Student: How does a binder grip helices whose greasy side chains lie among glutamines and charged residues? That is the problem posed by prefoldin subunit beta from an Archaeoglobi archaeon.

The target sequence is MAARELSPELQHRLQQLQQIYNQLQALISQKTQIELMLRETENALRELEKLGDDAEVYKNLGSIMLRVEKKKLEDELREKKEDLEVRVKTLERQEKKLQERYRTLEEQIRSSMGLGAPSGG

The starting nanobody is EVQLVESGGGQVETGGSLRLSCQASGSTSGIVLMAWFRQRPGKEREFVATIFPATDATTYGSSVKGRFTISRDNAKSTVYLQMNSLKPEDTAVYYCYAYYNGNESWGQGTQVTVSS

Backbone model:
Amino acid sequence: MAARELSPELQHRLQQLQQIYNQLQALISQKTQIELMLRETENALRELEKLGDDAEVYKNLGSIMLRVEKKKLEDELREKKEDLEVRVKTLERQEKKLQERYRTLEEQIRSSMGLGAPSGG
Amino acid sequence: EVQLVESGGGQVETGGSLRLSCQASGSTSGIVLMAWFRQRPGKEREFVATIFPATDATTYGSSVKGRFTISRDNAKSTVYLQMNSLKPEDTAVYYCYAYYNGNESWGQGTQVTVSS
């Protein structure tokens, strides 16, 4: 088992690839969650716009439902929507940067192995 | 926590073909590289082929390029090595390899013997 097919240098590059892969998976999961929240916020605003200004509306806080003014809830949700939109764009930029780093490192690893020089470092 | 089991080795005549399989079990979603290595008699273990599960990118050792093909079946967590145009110098124990979460896993190896 003391073969030299995986040099310390190759192992370090694989560790880096693993770190980028893990970061990318976490970022994709976070982006998906934020996109869902954004869609839910948009749907709520759309439904609120159908109601009259005097409508009784409630905010779900999990263990309780709290009565709120329609206009205040609309303002809160619009701010939330804007914040979520910014967060999605930020996550998209980070995702693209990580994908580029992943591909670059993957190709370096592949070239190293294809030339038969994973050792000798 | 990833276990690898190879199969498909055996004896074959020069010019023949064999297909090796490597089934991975355990926490396979974290695997970033799978590969085949071989150890020929009296030689050190050497690289044969690799595949990157995220992209299906592959590369091959120079002595097997054009003759061997690595592939995988994600649904079965299995990697294959199709070996065509076999030569006596391909006689070796073939090992499956996986790198995941800072760890390495090796299979037990499967013997391939190519007779003249």
């Amino acid at each position: 088992m003391a073969a030299r097919e995986l040099s310390p240098e190759l192992q370090h590059r694989l560790q880096q690839l693993q770190q980028i892969y893990n970061q990318l998976q976490a970022l994709i999961s976070q982006k998906t969650q934020i996109e869902l929240m954004l869609r839910e916020t948009e749907n709520a605003l759309r439904e609120l716009e159908k109601l009259g200004d005097d409508a009784e509306v409630y905010k779900n806080l999990g263990s309780i439902m709290l009565r709120v003014e329609k206009k205040k809830l609309e303002d809160e949700l619009r701010e939330k929507k804007e914040d979520l939109e910014v967060r999605v764009k930020t996550l998209e930029r980070q995702e693209k940067k990580l994908q580029e780093r992943y591909r670059t490192l993957e190709e370096q690893i592949r070239s190293s192995m294809g030339l038969g020089a994973p050792s000798g470092g | 926590e990833v276990q690898l089991v190879e199969s498909g080795g055996g004896q074959v005549e020069t010019g023949g073909s064999l297909r090796l399989s490597c089934q991975a079990s355990g926490s396979t979603s974290g695997i970033v590289l799978m590969a085949w290595f071989r150890q020929r008699p009296g030689k050190e273990r050497e690289f044969v082929a690799t595949i990157f599960p995220a992209t299906d990118a592959t590369t091959y050792g120079s002595s097997v390029k054009g003759r061997f093909t690595i592939s995988r079946d994600n649904a079965k967590s299995t990697v294959y090595l199709q070996m065509n145009s076999l030569k006596p110098e391909d006689t070796a124990v073939y090992y499956c390899y996986a790198y995941y979460n800072g760890n390495e896993s090796w299979g037990q190896g499967t013997q391939v013997t190519v007779s003249s």

Tutor: It has to cover nonpolar surface while leaving polar groups with hydrogen-bond partners. All structures and binding effects here are predicted by computation, and none is measured. Numbering runs sequentially along each chain, rather than by an antibody scheme.

Student: What does F52R/T55N do in the nanobody's CDR2 loop?

Tutor: It is predicted to be deleterious, and no reliable binding pose emerges. Binder F52 lies against target L17, E106, I109 and R110, while binder T55 hydrogen-bonds to E106. Arginine may bring unwelcome charge beside target R110, though either substitution could be responsible. The starting design remains the current lead.

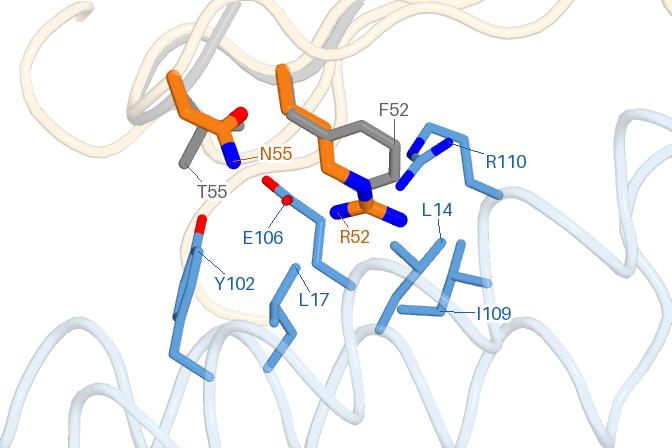
F52R/T55N laid onto the starting pose near target L17, E106, I109 and R110, with old side chains gray, new ones orange and target residues blue. Dashes in these pictures mark polar contacts in a single prediction; only those that persist from model to model count as bonds in the text.

Student: And Y100Q/G102A in CDR3?

Tutor: That step is predicted to be neutral and is not kept. Both positions only graze target Q18 before and after, which probably explains the indifference.

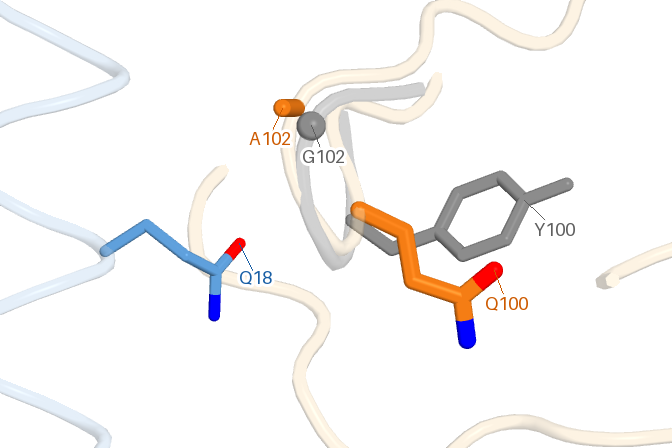
Y100Q/G102A beside target Q18.

Student: What about Y99H/E104L in the same loop?

Tutor: It is computed to be unfavorable. Histidine still meets target L14 but loses tyrosine's packing and hydrogen bond with target Q15. Leucine cannot reproduce glutamate's hydrogen bond to target Q11, and binder V32 also loses target L17.

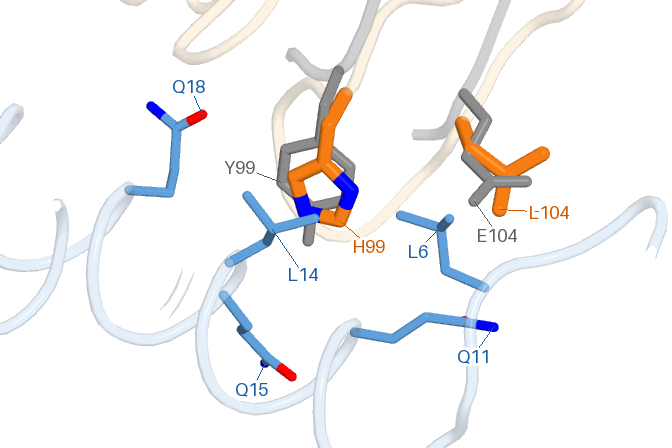
Y99H/E104L near target Q11, L14 and Q15.

Student: How does A57L/G102N fare?

Tutor: The pair is predicted to be deleterious. Leucine rests on target R110 as alanine does, and asparagine merely brushes target Q15 instead of Q18. Framework F37 loses target L6, but the local contacts explain little.

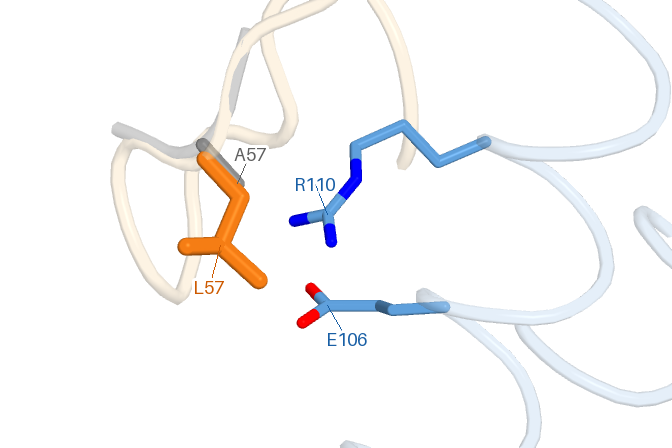
A57L beside target E106 and R110.

Student: What happens with L33W/A54W?

Tutor: This is computed to be favorable and becomes the current lead. In CDR1, W33 adds target L10 to the existing L14 contact; in CDR2, W54 reaches target Y21 as well as Y102. Broader nonpolar coverage plausibly outweighs two losses: binder G30's hydrogen bond to target Q18 and binder T50's contact with target M113. Neither tryptophan can be credited alone.

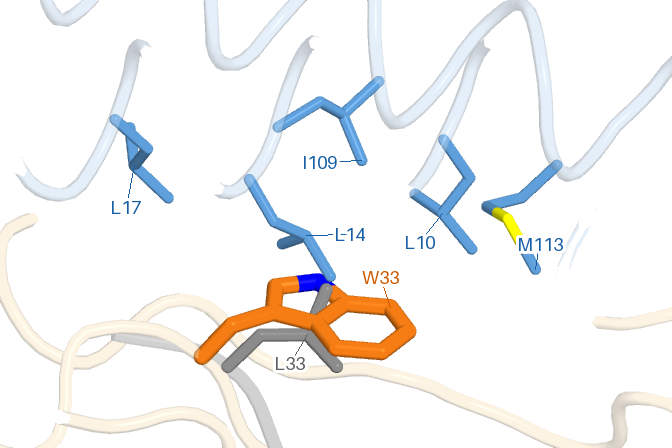
L33W near target L10, L14 and M113.

Student: Then P53L/Y99L?

Tutor: It is predicted to be strongly deleterious, leaving no dependable pose. Binder Y99 covers target L14, whereas binder P53 has no stable contact. Losing the aromatic ring could matter, as could losing proline's restraint on CDR2.

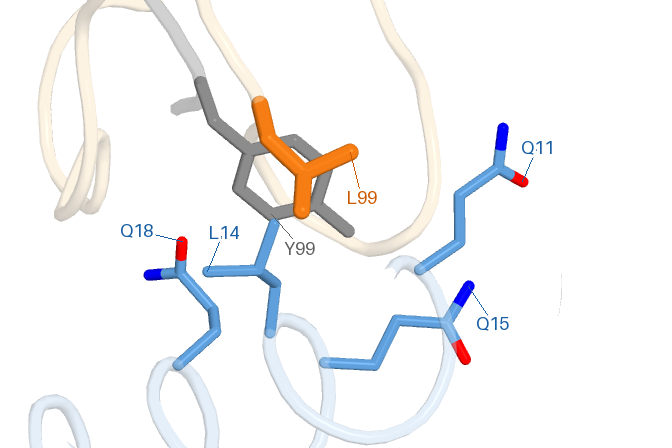
Y99L near target Q11, L14, Q15 and Q18.

Student: What about W33M/E104Q?

Tutor: Predicted to be beneficial, this pair is carried forward. Flexible methionine keeps target L14 and trades L10 for M113, perhaps fitting better between the helices. Glutamine skims target E5 and L6, where glutamate has no lasting contact. Binder T50 regains target M113, and binder G30 and N101 regain hydrogen bonds to target Q18.

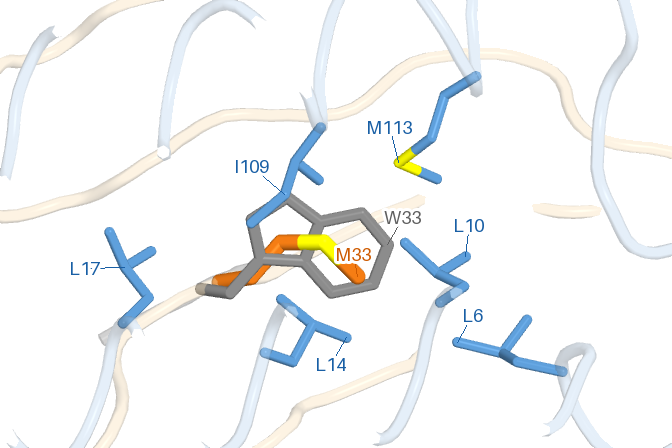
W33M near target L10, L14 and M113.

Student: And V32N/Q104W?

Tutor: That is computed to be strongly unfavorable. Binder V32 nestles against target L17, Q18 and Y21; asparagine exchanges this for a hydrogen bond to Q18, while binder G30 and N101 lose bonds to that residue. Tryptophan meets target E5, and framework R45 approaches the like-charged target R4. Lost nonpolar packing is one likely cost.

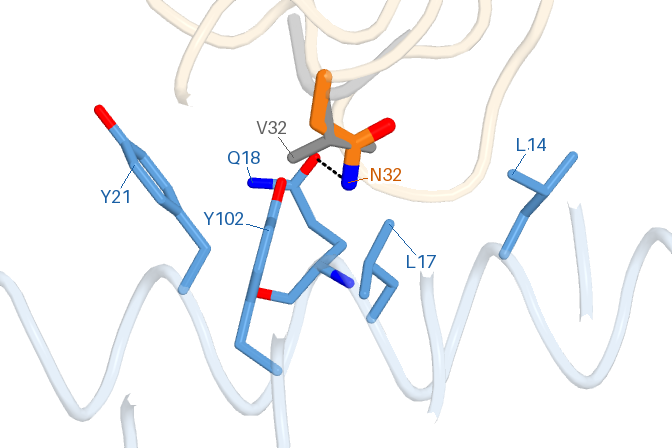
V32N near target L17, Q18 and Y21.

Student: What comes of A57L/Y99R/Y100L/N101V?

Tutor: The set is predicted to be strongly deleterious, with no trustworthy pose. It removes binder Y99's ring from target L14 and Q15, and binder N101's hydrogen-bonding amide from target Q18. The four effects cannot be separated.

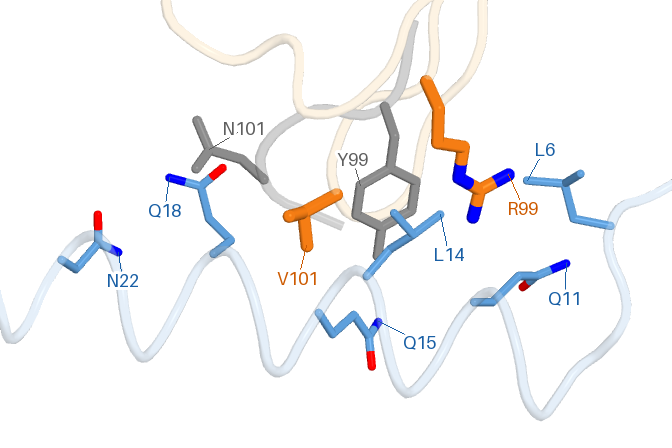
Y99R/N101V near target L14, Q15, Q18 and N22.

Student: How about F52W/T55P?

Tutor: It is computed to be strongly unfavorable, and the binder's placement becomes uncertain. Tryptophan may not fit phenylalanine's space by target L17 and I109. Proline lacks threonine's hydroxyl for bonding to target E106 and may distort CDR2.

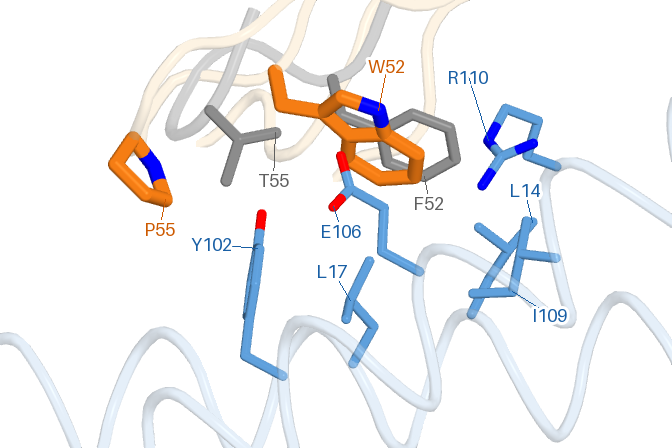
F52W/T55P near target L17, Y102, E106 and I109.

Student: And G30S/W54A/A57L/Q104E?

Tutor: This step is predicted to be strongly deleterious, again without a reliable pose. Alanine is too small to replace binder W54 across target Y21, L24, Q99 and Y102. Serine might also disturb binder G30's backbone bond to target Q18.

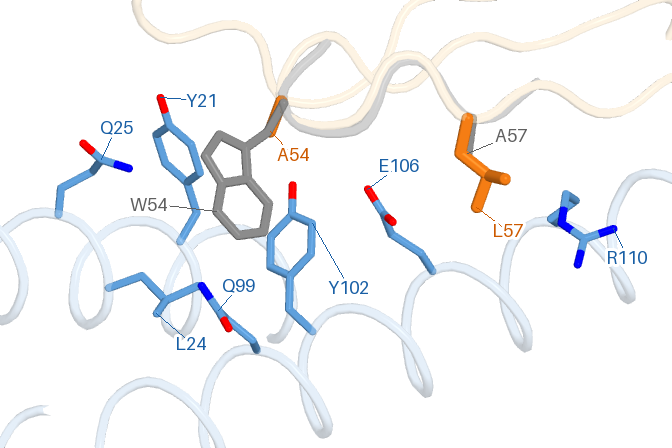
W54A/A57L near target Y21, L24, Y102 and R110.

Student: What does V32Q/M33F do?

Tutor: It is computed to be strongly unfavorable, and no convincing pose results. Glutamine brings polarity to valine's place by target L17 and Y21, while rigid phenylalanine replaces methionine between target L14 and M113. Either could spoil the fit.

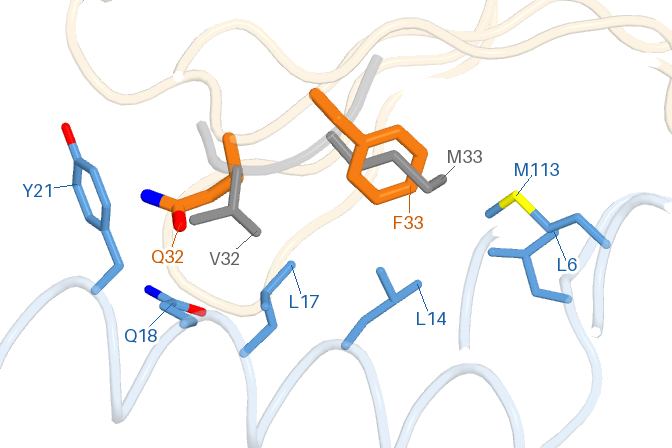
V32Q/M33F near target L14, L17, Y21 and M113.

Student: What about V32I/W54Y/D56G/Y100N?

Tutor: Together these are predicted to be beneficial, giving a new current lead. Isoleucine, one carbon larger, keeps valine's contacts and adds target L14. Tyrosine retains target Y21, L24 and Y102 but releases Q99. Binder positions 56 and 100 still make little or no contact, while binder N101 gains packing on target Q18 and a hydrogen bond to N22. A snugger fit is plausible, but no substitution is isolated.

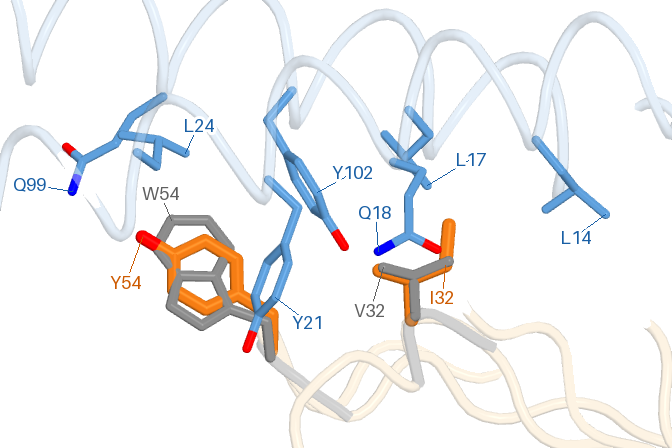
V32I/W54Y near target L14, L17, Y21, L24 and Y102.

Student: Then Y54M/Y99V?

Tutor: That pair is computed to be unfavorable. Methionine keeps target Y21, L24 and Y102, and valine keeps target L14. However, binder N101 loses its packing and side-chain bonds at target Q18 and N22. This may outweigh new contacts from binder G102 to target Q18 and binder W106 to target A3.

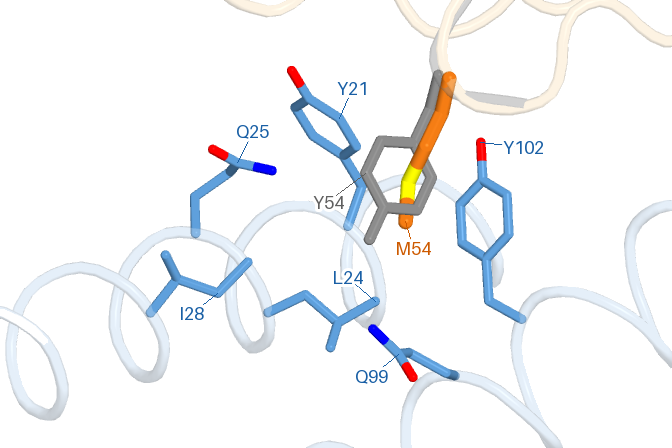
Y54M near target Y21, L24 and Y102.

Student: How does A57N/N101H fare?

Tutor: It is predicted to be neutral, so the current lead stands. Binder N57 adds a hydrogen bond to target E106, and binder Q104 one to target E5. Histidine stays against target Q18 but forfeits the side-chain bonds to Q18 and N22. Gains and losses seem to cancel.

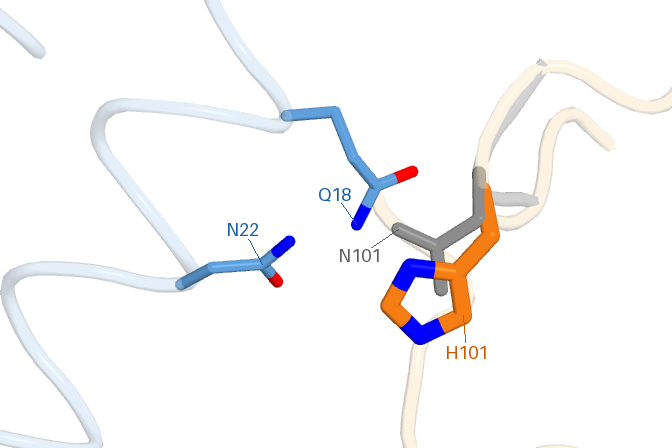
N101H beside target Q18 and N22.

Student: And S29W/I32L/F52R/Q104N?

Tutor: These are computed to be strongly unfavorable, with no dependable pose. Arginine again replaces the ring by target L17 and I109, and asparagine may be too short for binder Q104's hydrogen bonds to target L6 and Q11. The CDR1 substitutions could also contribute.

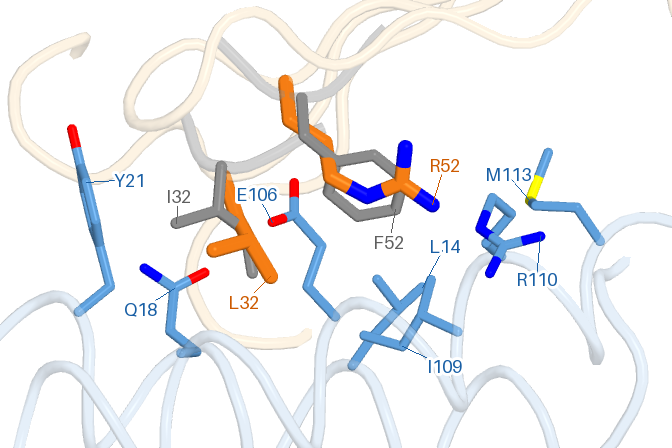
I32L/F52R near target L14, Y21, I109 and R110.

Student: What happens with F52G/Y54F?

Tutor: It is predicted to be deleterious. Glycine gives up target L17, I109 and R110 and scarcely reaches E106, whereas binder F54 keeps tyrosine's partners. Framework contacts shift too, but the vacated space is the likelier cost.

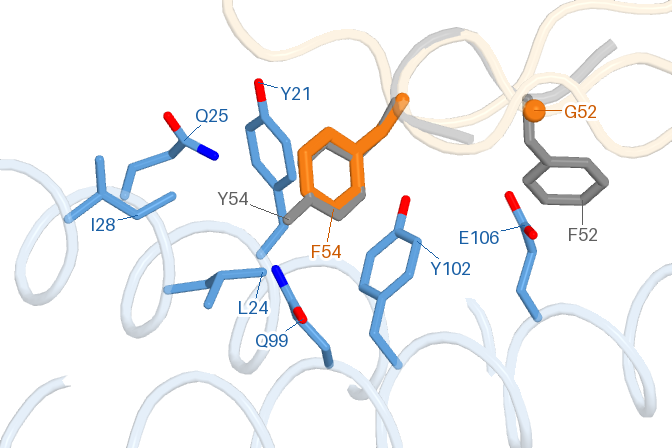
F52G/Y54F near target Y21, L24, Y102 and E106.

Student: What about Y54H/T58S/N101Y/Q104I?

Tutor: The combination is computed to be strongly unfavorable. Histidine hydrogen-bonds to target Y21 but loses L24 and Y102. Isoleucine cannot make glutamine's bonds to target L6 and Q11, and binder W106 loses target R4. Tyrosine keeps the bond to target N22 but not the side-chain bond to Q18; serine, like threonine, only brushes target R110. Several losses probably add up.

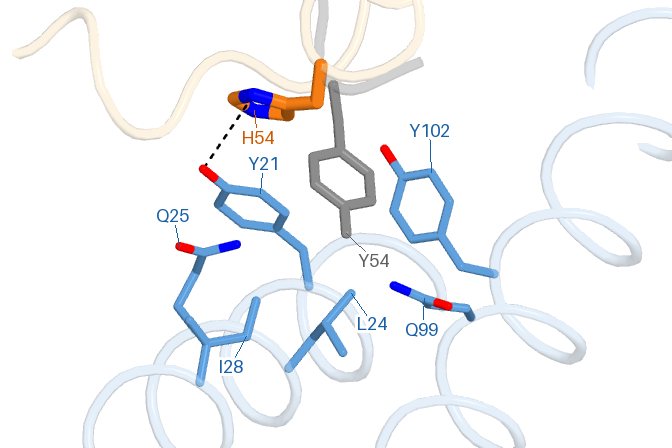
Y54H near target Y21, L24 and Y102.

Student: And I32S/Y54F?

Tutor: It is predicted to be strongly deleterious. Serine swaps packing across target L14, L17, Q18 and Y21 for a hydrogen bond to Q18, and binder S29 and N101 lose bonds to target Y21 and N22, respectively. Phenylalanine preserves tyrosine's contacts, so suspicion falls mainly on serine.

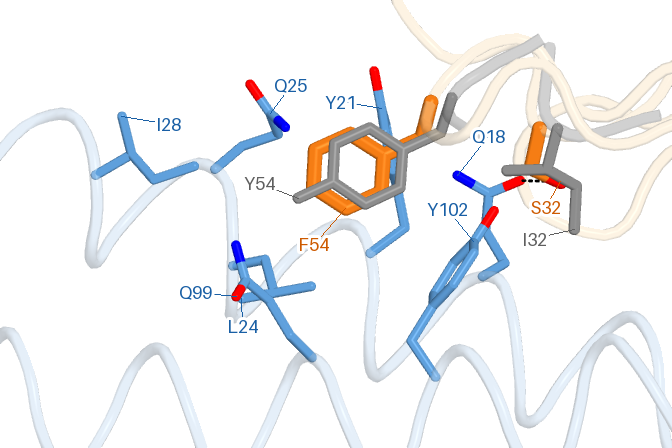
I32S/Y54F near target Q18, Y21, L24 and Y102.

Student: Which design is best overall?

Tutor: The one carrying V32I/L33M/A54Y/D56G/Y100N/E104Q relative to the start. It is computed to be far more favorable, with moderate confidence in its predicted interface.

Its sequence is EVQLVESGGGQVETGGSLRLSCQASGSTSGIIMMAWFRQRPGKEREFVATIFPYTGATTYGSSVKGRFTISRDNAKSTVYLQMNSLKPEDTAVYYCYAYNNGNQSWGQGTQVTVSS

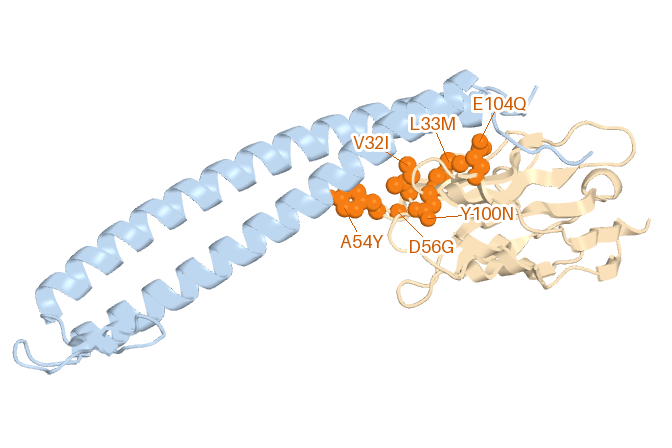
The final complex, with the target pale blue, the binder pale orange and substituted side chains as orange spheres.

Student: So what does this target want from a binder?

Tutor: The predictions favor a nonpolar center: binder I32 against target L14, L17 and Y21, binder M33 between target L14 and M113, and binder F52 against target L17 and I109. At binder position 54, they favor a large aromatic spanning target Y21, L24 and Y102; Y99 supplies another ring on target L14.

Around this they favor hydrogen bonds, from binder T55 to target E106, binder N101 to target Q18 and N22, and binder Q104 to target Q11 and the L6 backbone. They argue against polar residues at binder position 32, against replacing F52 or Y99, and against leucine at 57. Because the substitutions come in groups, each single-position preference remains an inference.